# Shaping a minibinder against an archaeal Mut7-C protein

The target was a Mut7-C RNAse domain-containing protein from Archaea.

Target sequence: MKFLCDQMLGTLAKWMRIYGLDTFFAEGEIDDSKLIDICNKENRVMVTRDKNLISRAKRENIETIEIKTTDIDEQIMKVIKGIKIESKLILSRCILCNSLVEEVKKEKIKGKIPKKSYENNKEFWYCKKCDKIYWKGSHFENMIDKINQIKKSIEAS

Starting binder sequence: QMTRLEVMRETLKEAKAFLKEMKEEEASKNDEDFDEDNAFFQAQMFVKEQIEKYEKEQEEKKQ

Backbone model:
Amino acid sequence: MKFLCDQMLGTLAKWMRIYGLDTFFAEGEIDDSKLIDICNKENRVMVTRDKNLISRAKRENIETIEIKTTDIDEQIMKVIKGIKIESKLILSRCILCNSLVEEVKKEKIKGKIPKKSYENNKEFWYCKKCDKIYWKGSHFENMIDKINQIKKSIEAS
Amino acid sequence: QMTRLEVMRETLKEAKAFLKEMKEEEASKNDEDFDEDNAFFQAQMFVKEQIEKYEKEQEEKKQ
Repeated sequence: MKFLCDQMLGTLAKWMRIYGLDTFFAEGEIDDSKLIDICNKENRVMVTRDKNLISRAKRENIETIEIKTTDIDEQIMKVIKGIKIESKLILSRCILCNSLVEEVKKEKIKGKIPKKSYENNKEFWYCKKCDKIYWKGSHFENMIDKINQIKKSIEAS
Repeated sequence: QMTRLEVMRETLKEAKAFLKEMKEEEASKNDEDFDEDNAFFQAQMFVKEQIEKYEKEQEEKKQ
């Protein structure tokens, strides 16, 4: 299932990509007719707060999700409530551009990122469109350990 | 026991708290290697691991 977020939903689009959803974000001044055309051509669900755009999309037989709140948590939950989120799809989408990301070997990226980040990490991911390399970092491992300890303490109570 | 939606809501809260902590720690340390886009990627990794844990727990219950 593929999605389109209009210009008002940039933060939501980023989070949808974090959950592994193919999400087009309407950057800049793109008119409503173009948004509808993209949804038709690419089979995307229209995600918007604009009731007029919802009505037009429905007349074109485009699936819609109407966002009625400004609370980002409620927006995210509304989208993912009706969708099976699978861990295997997470990390498939670049949060910046929606392109697929790929794991890359450490030796292939030597000299392309800061020396400290290269030396302190073992796994790397690459977005070809953005030409950007991603990695876990030391804070990630510490946070995972902390969360796991908290969960053990709660379960033991 | 937590339902699927409760796990997703808690994971979202934890991911947002993770991002906030990363940004605050970077500001206090003036870390030259900090990359906000990479912080979002780390949040994505965190979300993946939490959902994998939930999926594994559900599979174990079926056995």

Every structure and binding effect described here was predicted by computation, not measured.

## Contacts along both binder helices

The first variant combined A15L, K16A and E52K. Binder Ala15 and Lys16 lay against target Trp15, Lys16 formed a salt bridge with target Asp73, and binder Glu52 touched target Ser87. Predicted binding was far weaker, so the starting sequence remained the working design. The model could not place this variant reliably, leaving no contacts to explain the loss.

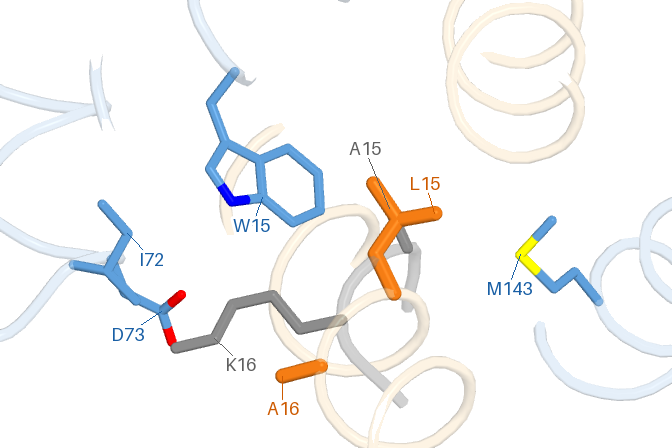
K16A and A15L near target Trp15 and Asp73, with old side chains gray, new ones orange and target residues blue. The close-ups each come from a single predicted structure, whose polar contacts are dashed; the text goes by what most predictions agree on, which may be fewer bonds.

N38Q, M45F and F46Y altered the binder's second helix. Asn38 hydrogen-bonded to the backbone of target Trp135, Met45 sat among target Leu91, Trp125, Lys136 and Phe140, and Phe46 touched target Phe140 and Ile144. Predicted affinity increased, and all three mutations entered the working design. Gln38 added a backbone hydrogen bond to target Ile133, Phe45 kept the same neighbours, and Tyr46 reached target Ile147. Longer reach or fuller packing could have helped, but this variant could not separate them.

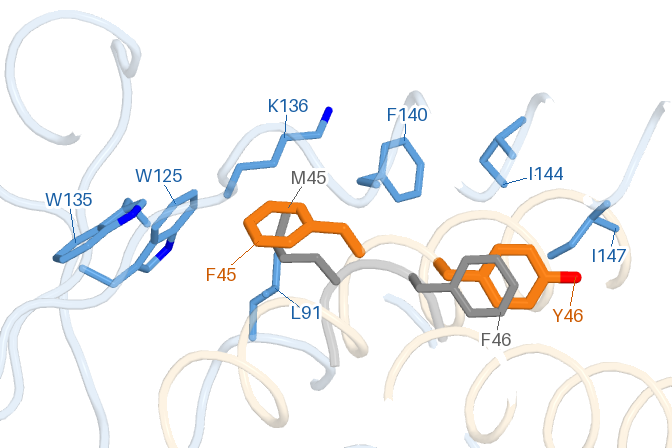
M45F and F46Y among target Leu91, Trp125, Phe140 and Ile147.

Next came D37A, Q42H and E52K. Binder Asp37 paired with target Lys14, Gln42 hydrogen-bonded to the backbone of target Trp135, and Glu52 rested on target Ser87. The set was predicted to be damaging and was dropped. Ala37 touched target Leu96 and Lys132, His42 met target Phe140, and Lys52 stayed on target Ser87. Losing the salt bridge and hydrogen bond was a plausible cause.

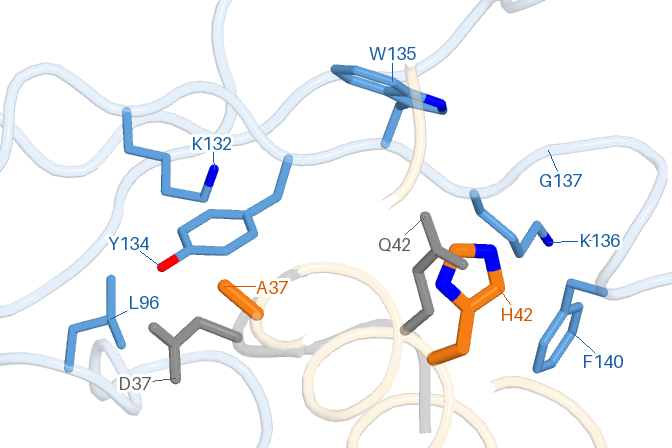
D37A and Q42H near target Leu96, Lys132, Trp135 and Phe140.

F40M replaced a binder ring lying against target Lys14, Trp15, Ile18 and Ile95. Predicted binding was stronger, and Met40 joined the working design. It touched the same residues, so its flexible, nonpolar chain may simply have fitted them more comfortably than a rigid ring.

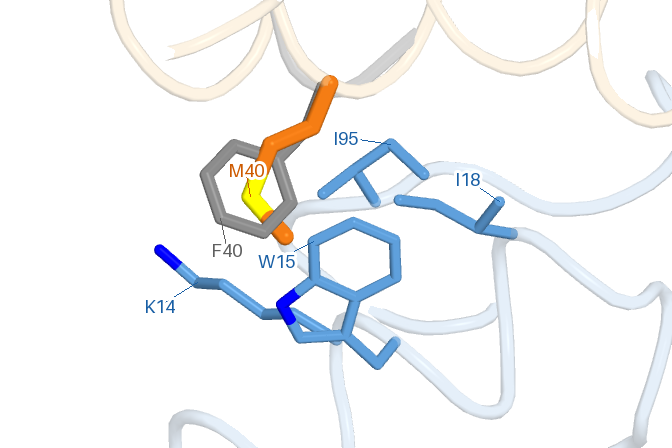
F40M beside target Lys14, Trp15, Ile18 and Ile95.

Q44S, F45Y and I51V were tried together. Binder Gln44 touched target Ile18 and Ile90 and hydrogen-bonded to the backbone of target Leu91. Phe45 sat by target Trp125, and Ile51 met target Ser87 and Ile90. Predicted affinity was lower, and none was kept. Ser44 bonded to the backbone of target Ile18, Tyr45 bonded to target Glu123, and Val51 added target Ile85. These gains perhaps failed to offset the short serine's loss of target Ile90 and Leu91.

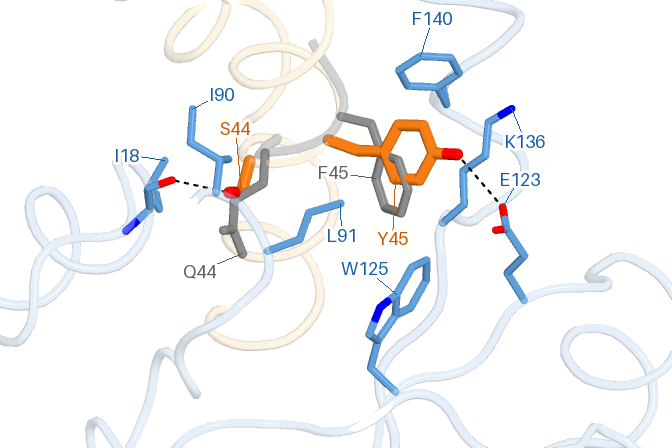
F45Y and Q44S near target Ile18, Leu91, Glu123 and Trp125.

## The binder's N-terminal end and second helix

L5Y put an aromatic ring where binder Leu5 touched target Met77. The mutation was predicted to be tolerated, with no clear gain, and was not adopted. Tyr5 also reached target Lys81, a contact that apparently added little.

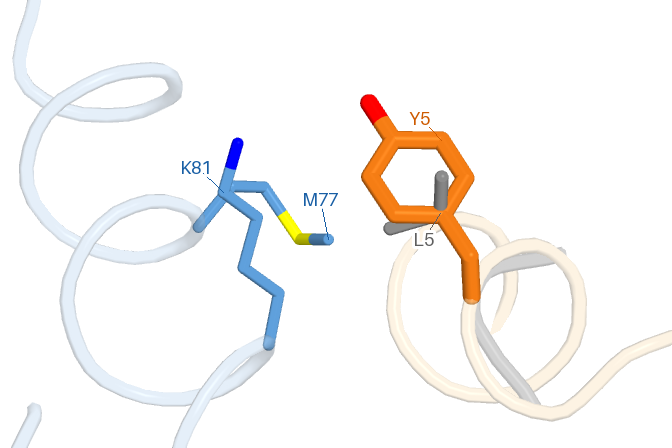
L5Y beside target Met77 and Lys81.

F41W enlarged the binder ring nestled among target Leu91, Ile95, Trp125 and Tyr134. Predicted affinity hardly changed, and Phe41 stayed. Tryptophan retained those neighbours and added target Val101, suggesting spare room that offered little reward for being filled.

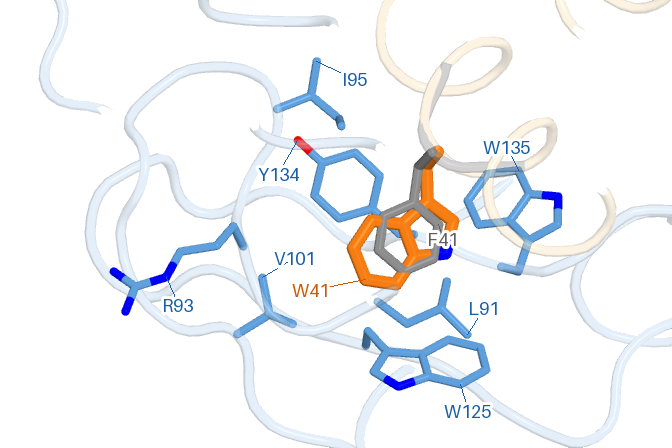
F41W among target Leu91, Ile95, Val101, Trp125 and Tyr134.

Another variant carried R4F, F18L and M40E. Binder Arg4 hydrogen-bonded to the target backbone at Ile80, Lys81 and Ile83. Phe18 touched target His139, Phe140 and Met143, while Met40 covered the patch around target Ile18. By the model, this variant was less likely to bind, and it was set aside. Phe4 touched target Ile85 without hydrogen bonding, and Leu18 exchanged target His139 for Ile147. Glu40 formed a salt bridge with target Lys14 but lost its hydrophobic neighbours. The losses at either position 4 or 40 could have been responsible.

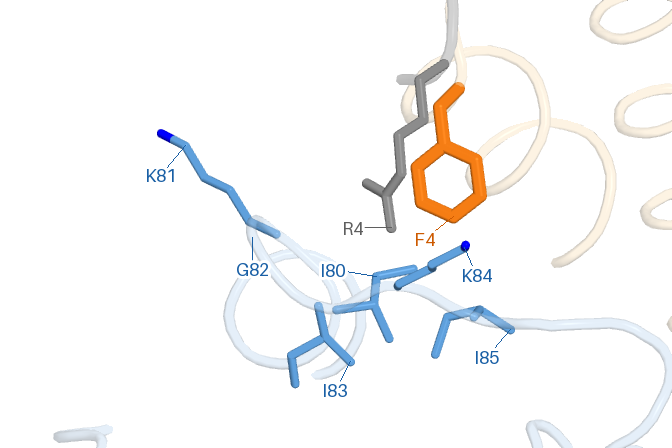
R4F beside the target stretch from Ile80 to Ile85.

M8G, Q38K and E55H followed. Binder Met8 leaned on target Met77 and Ile80, Gln38 bonded to the backbone of target Ile133 and Trp135, and Glu55 bonded to target Ser87. Predicted affinity decreased sharply, so the working design stood. Gly8 and His55 only grazed the target, and Lys38 touched target Trp135 without hydrogen bonds. Weakening three separate sites probably added up, and glycine may also have destabilized the first helix.

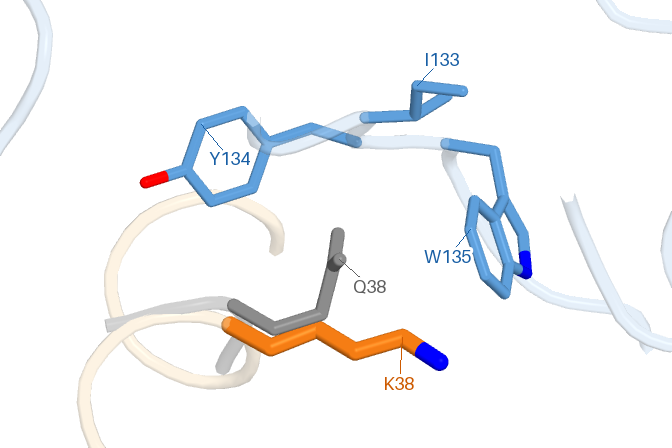
Q38K near target Ile133, Tyr134 and Trp135.

## Charged side chains near target Ser87 and Glu74

E52A trimmed the binder glutamate resting on target Ser87. Predicted binding was about the same, and Glu52 was retained. Alanine scarcely reached that serine, suggesting that the contact mattered little.

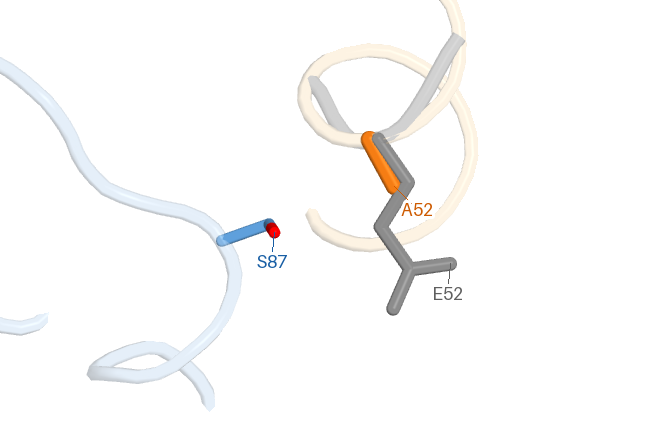
E52A beside target Ser87.

R9E reversed the charge of binder Arg9, which paired with target Glu74 and touched target Met77. The reversal was predicted to be tolerated, though it was not carried forward. Glu9 kept the methionine contact and lost the salt bridge. Such bridges can be worth little when water solvates both partners well, which may have applied here.

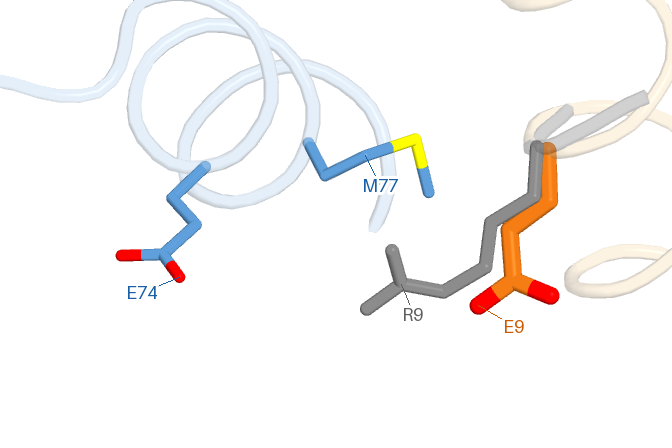
R9E near target Glu74 and Met77.

## Around the target's tryptophans

F45M restored the binder's original methionine where Phe45 met target Leu91, Trp125, Lys136 and Phe140. Predicted binding was much weaker, and Phe45 stayed. Methionine touched the same residues, although binder Met40 lost target Trp15 and binder Phe41 lost target Ile95. The ring probably filled this site better and steadied its neighbours. Unlike the earlier triple mutation, this reversal isolated the value of Phe45, at least in the working design.

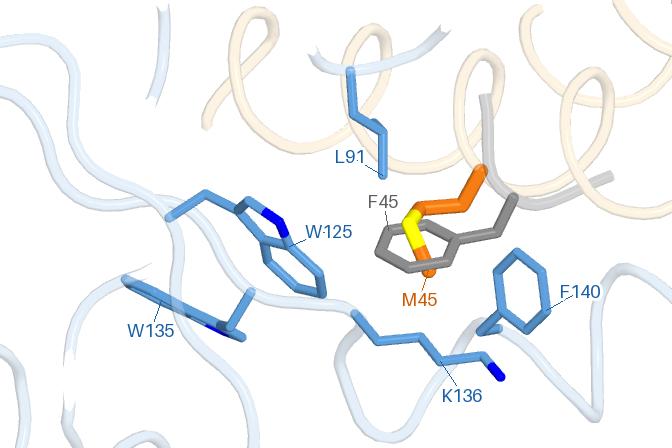
F45M among target Leu91, Trp125, Lys136 and Phe140.

Q42T shortened binder Gln42, which touched target Lys136 and bonded to the backbone of target Trp135. Predicted affinity decreased, and the mutation was discarded. Thr42 bonded to the backbone of target Lys136 instead and touched target Phe140, while binder Gln38 lost its bond to target Ile133. Glutamine's length may have suited this hydrogen-bond network better.

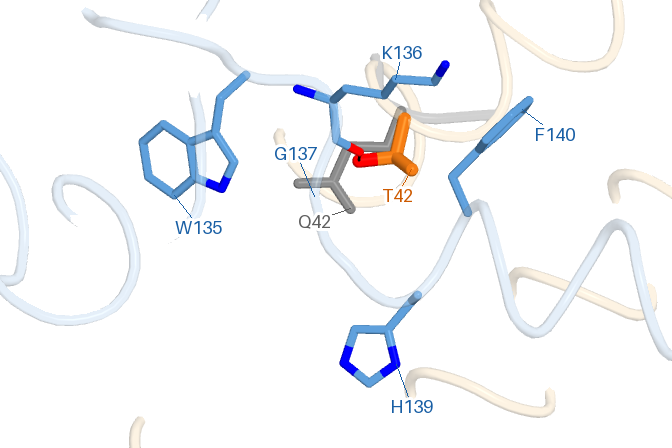
Q42T near target Trp135, Lys136 and Phe140.

A15V added bulk where binder Ala15 lay against target Trp15. The model made this variant less likely to bind, so alanine remained. Valine touched the same tryptophan, and the contacts gave no clear explanation. Crowding or valine's poorer fit to helical structure could have contributed.

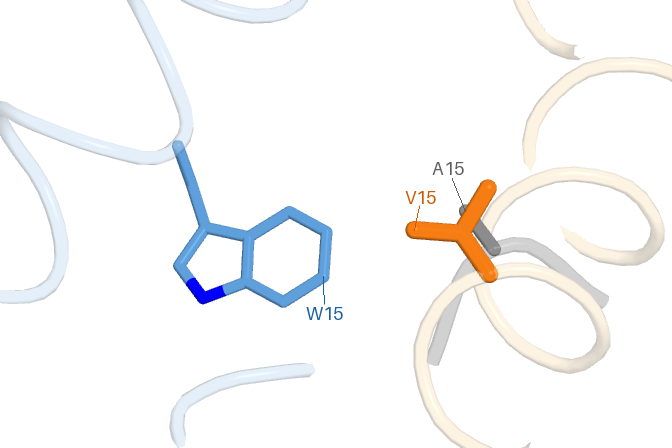
A15V against target Trp15.

## Near target Ile147 and Tyr19

E14M replaced a binder glutamate that only brushed target Ile147. The mutation was predicted to be advantageous and became part of the working design. Met14 settled against that isoleucine, plausibly a better partner for a nonpolar chain than for a carboxylate. Binder Thr11 also gained a hydrogen bond to target Tyr19, so some benefit may have been indirect.

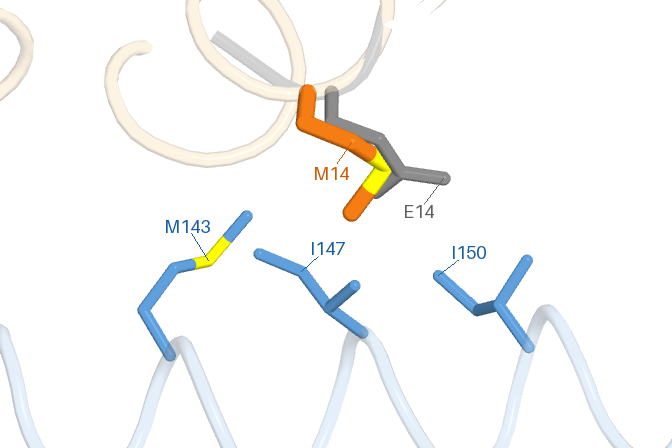
E14M near target Met143, Ile147 and Ile150.

Q44M removed the amide of binder Gln44, which lay among target Ile18, Ile90 and Leu91 and bonded to that leucine's backbone. Predicted affinity was lower, and glutamine was kept. Met44 touched target Ile18, Tyr19 and Leu91 without the hydrogen bond, and binder Thr11 lost its hold on target Tyr19. Even among hydrophobic side chains, the target backbone apparently favored a polar partner.

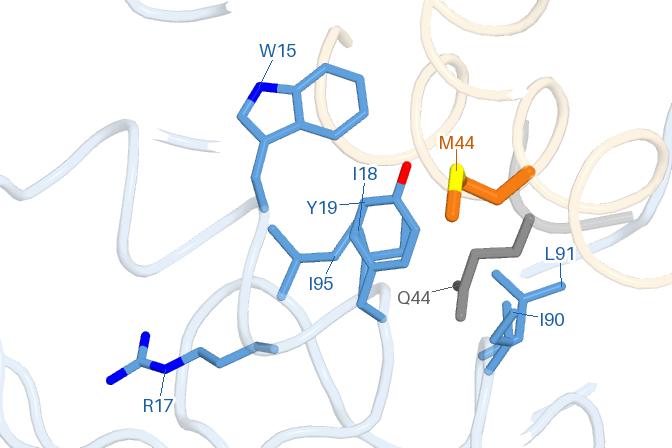
Q44M among target Ile18, Tyr19, Ile90 and Leu91.

## The helix end at target Lys81

L5Y was tried again, with binder Leu5 now touching target Lys81. Predicted binding was essentially unchanged, and leucine stayed. Tyr5 spanned target Met77 and Lys81 as before, again suggesting that extra contact here brought little.

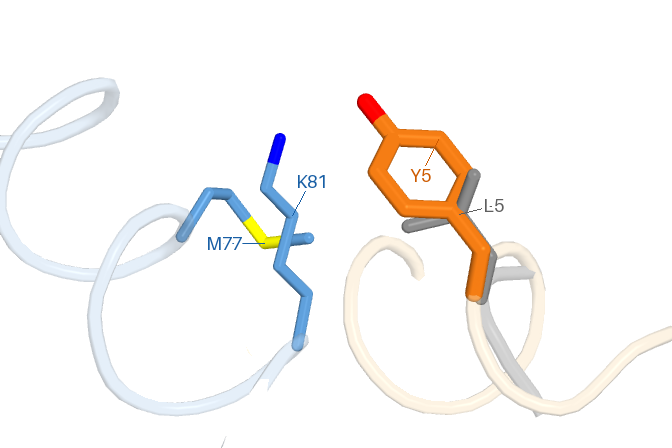
L5Y with target Met77 and Lys81.

R4K preserved the charge of binder Arg4, which bonded to the target backbone at Ile80, Lys81 and Ile83. The swap was predicted to be damaging and was rejected. Lys4 kept only the bond to target Ile83, and binder Thr11 and Leu12 lost their bonds to target Tyr19. Arginine's broad guanidinium group probably bridged the backbone carbonyls in a way that lysine's single amine could not.

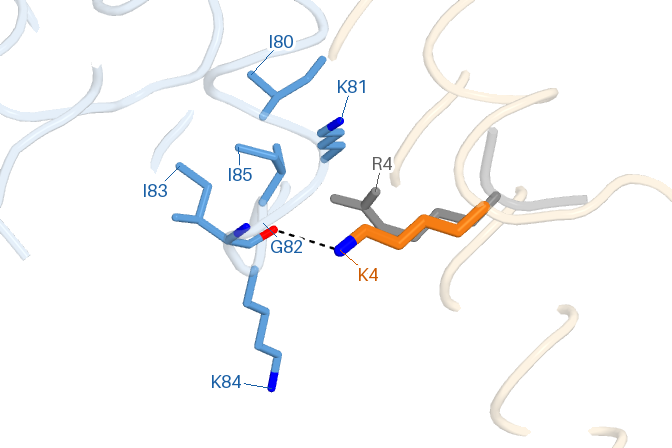
R4K beside target Ile80, Lys81 and Ile83.

## The interface as a whole

The best design carried E14M, N38Q, F40M, M45F and F46Y, and its predicted binding was far stronger than that of the starting binder.

Final binder sequence: QMTRLEVMRETLKMAKAFLKEMKEEEASKNDEDFDEDQAMFQAQFYVKEQIEKYEKEQEEKKQ

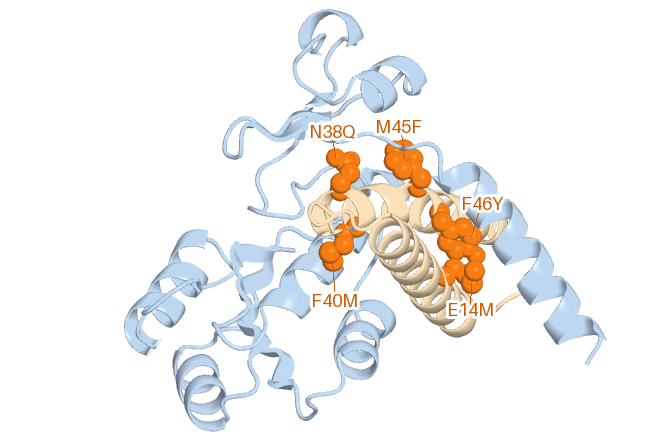
The final complex, with the target pale blue, the binder pale orange and side chains that differ from the start as orange spheres.

For packing, the predictions favored phenylalanine at binder position 45, among target Leu91, Trp125 and Phe140, and methionines at 40 and 14, against target Ile18 and Ile147 respectively. Position 15 did better with a small alanine against target Trp15, while position 41 accepted either phenylalanine or tryptophan.

They also favored long polar side chains that reached the target backbone, namely binder Arg4, Gln42 and Gln44. Binder Gln38 fitted that pattern, although neither it nor Tyr46 was tested alone. Positions 5, 9 and 52 tolerated the single mutations tried. The changes to avoid, by the model, were replacing the ring at 45 with methionine, enlarging Ala15, and trading the backbone-binding side chains for shorter or nonpolar ones, even when the charge was preserved.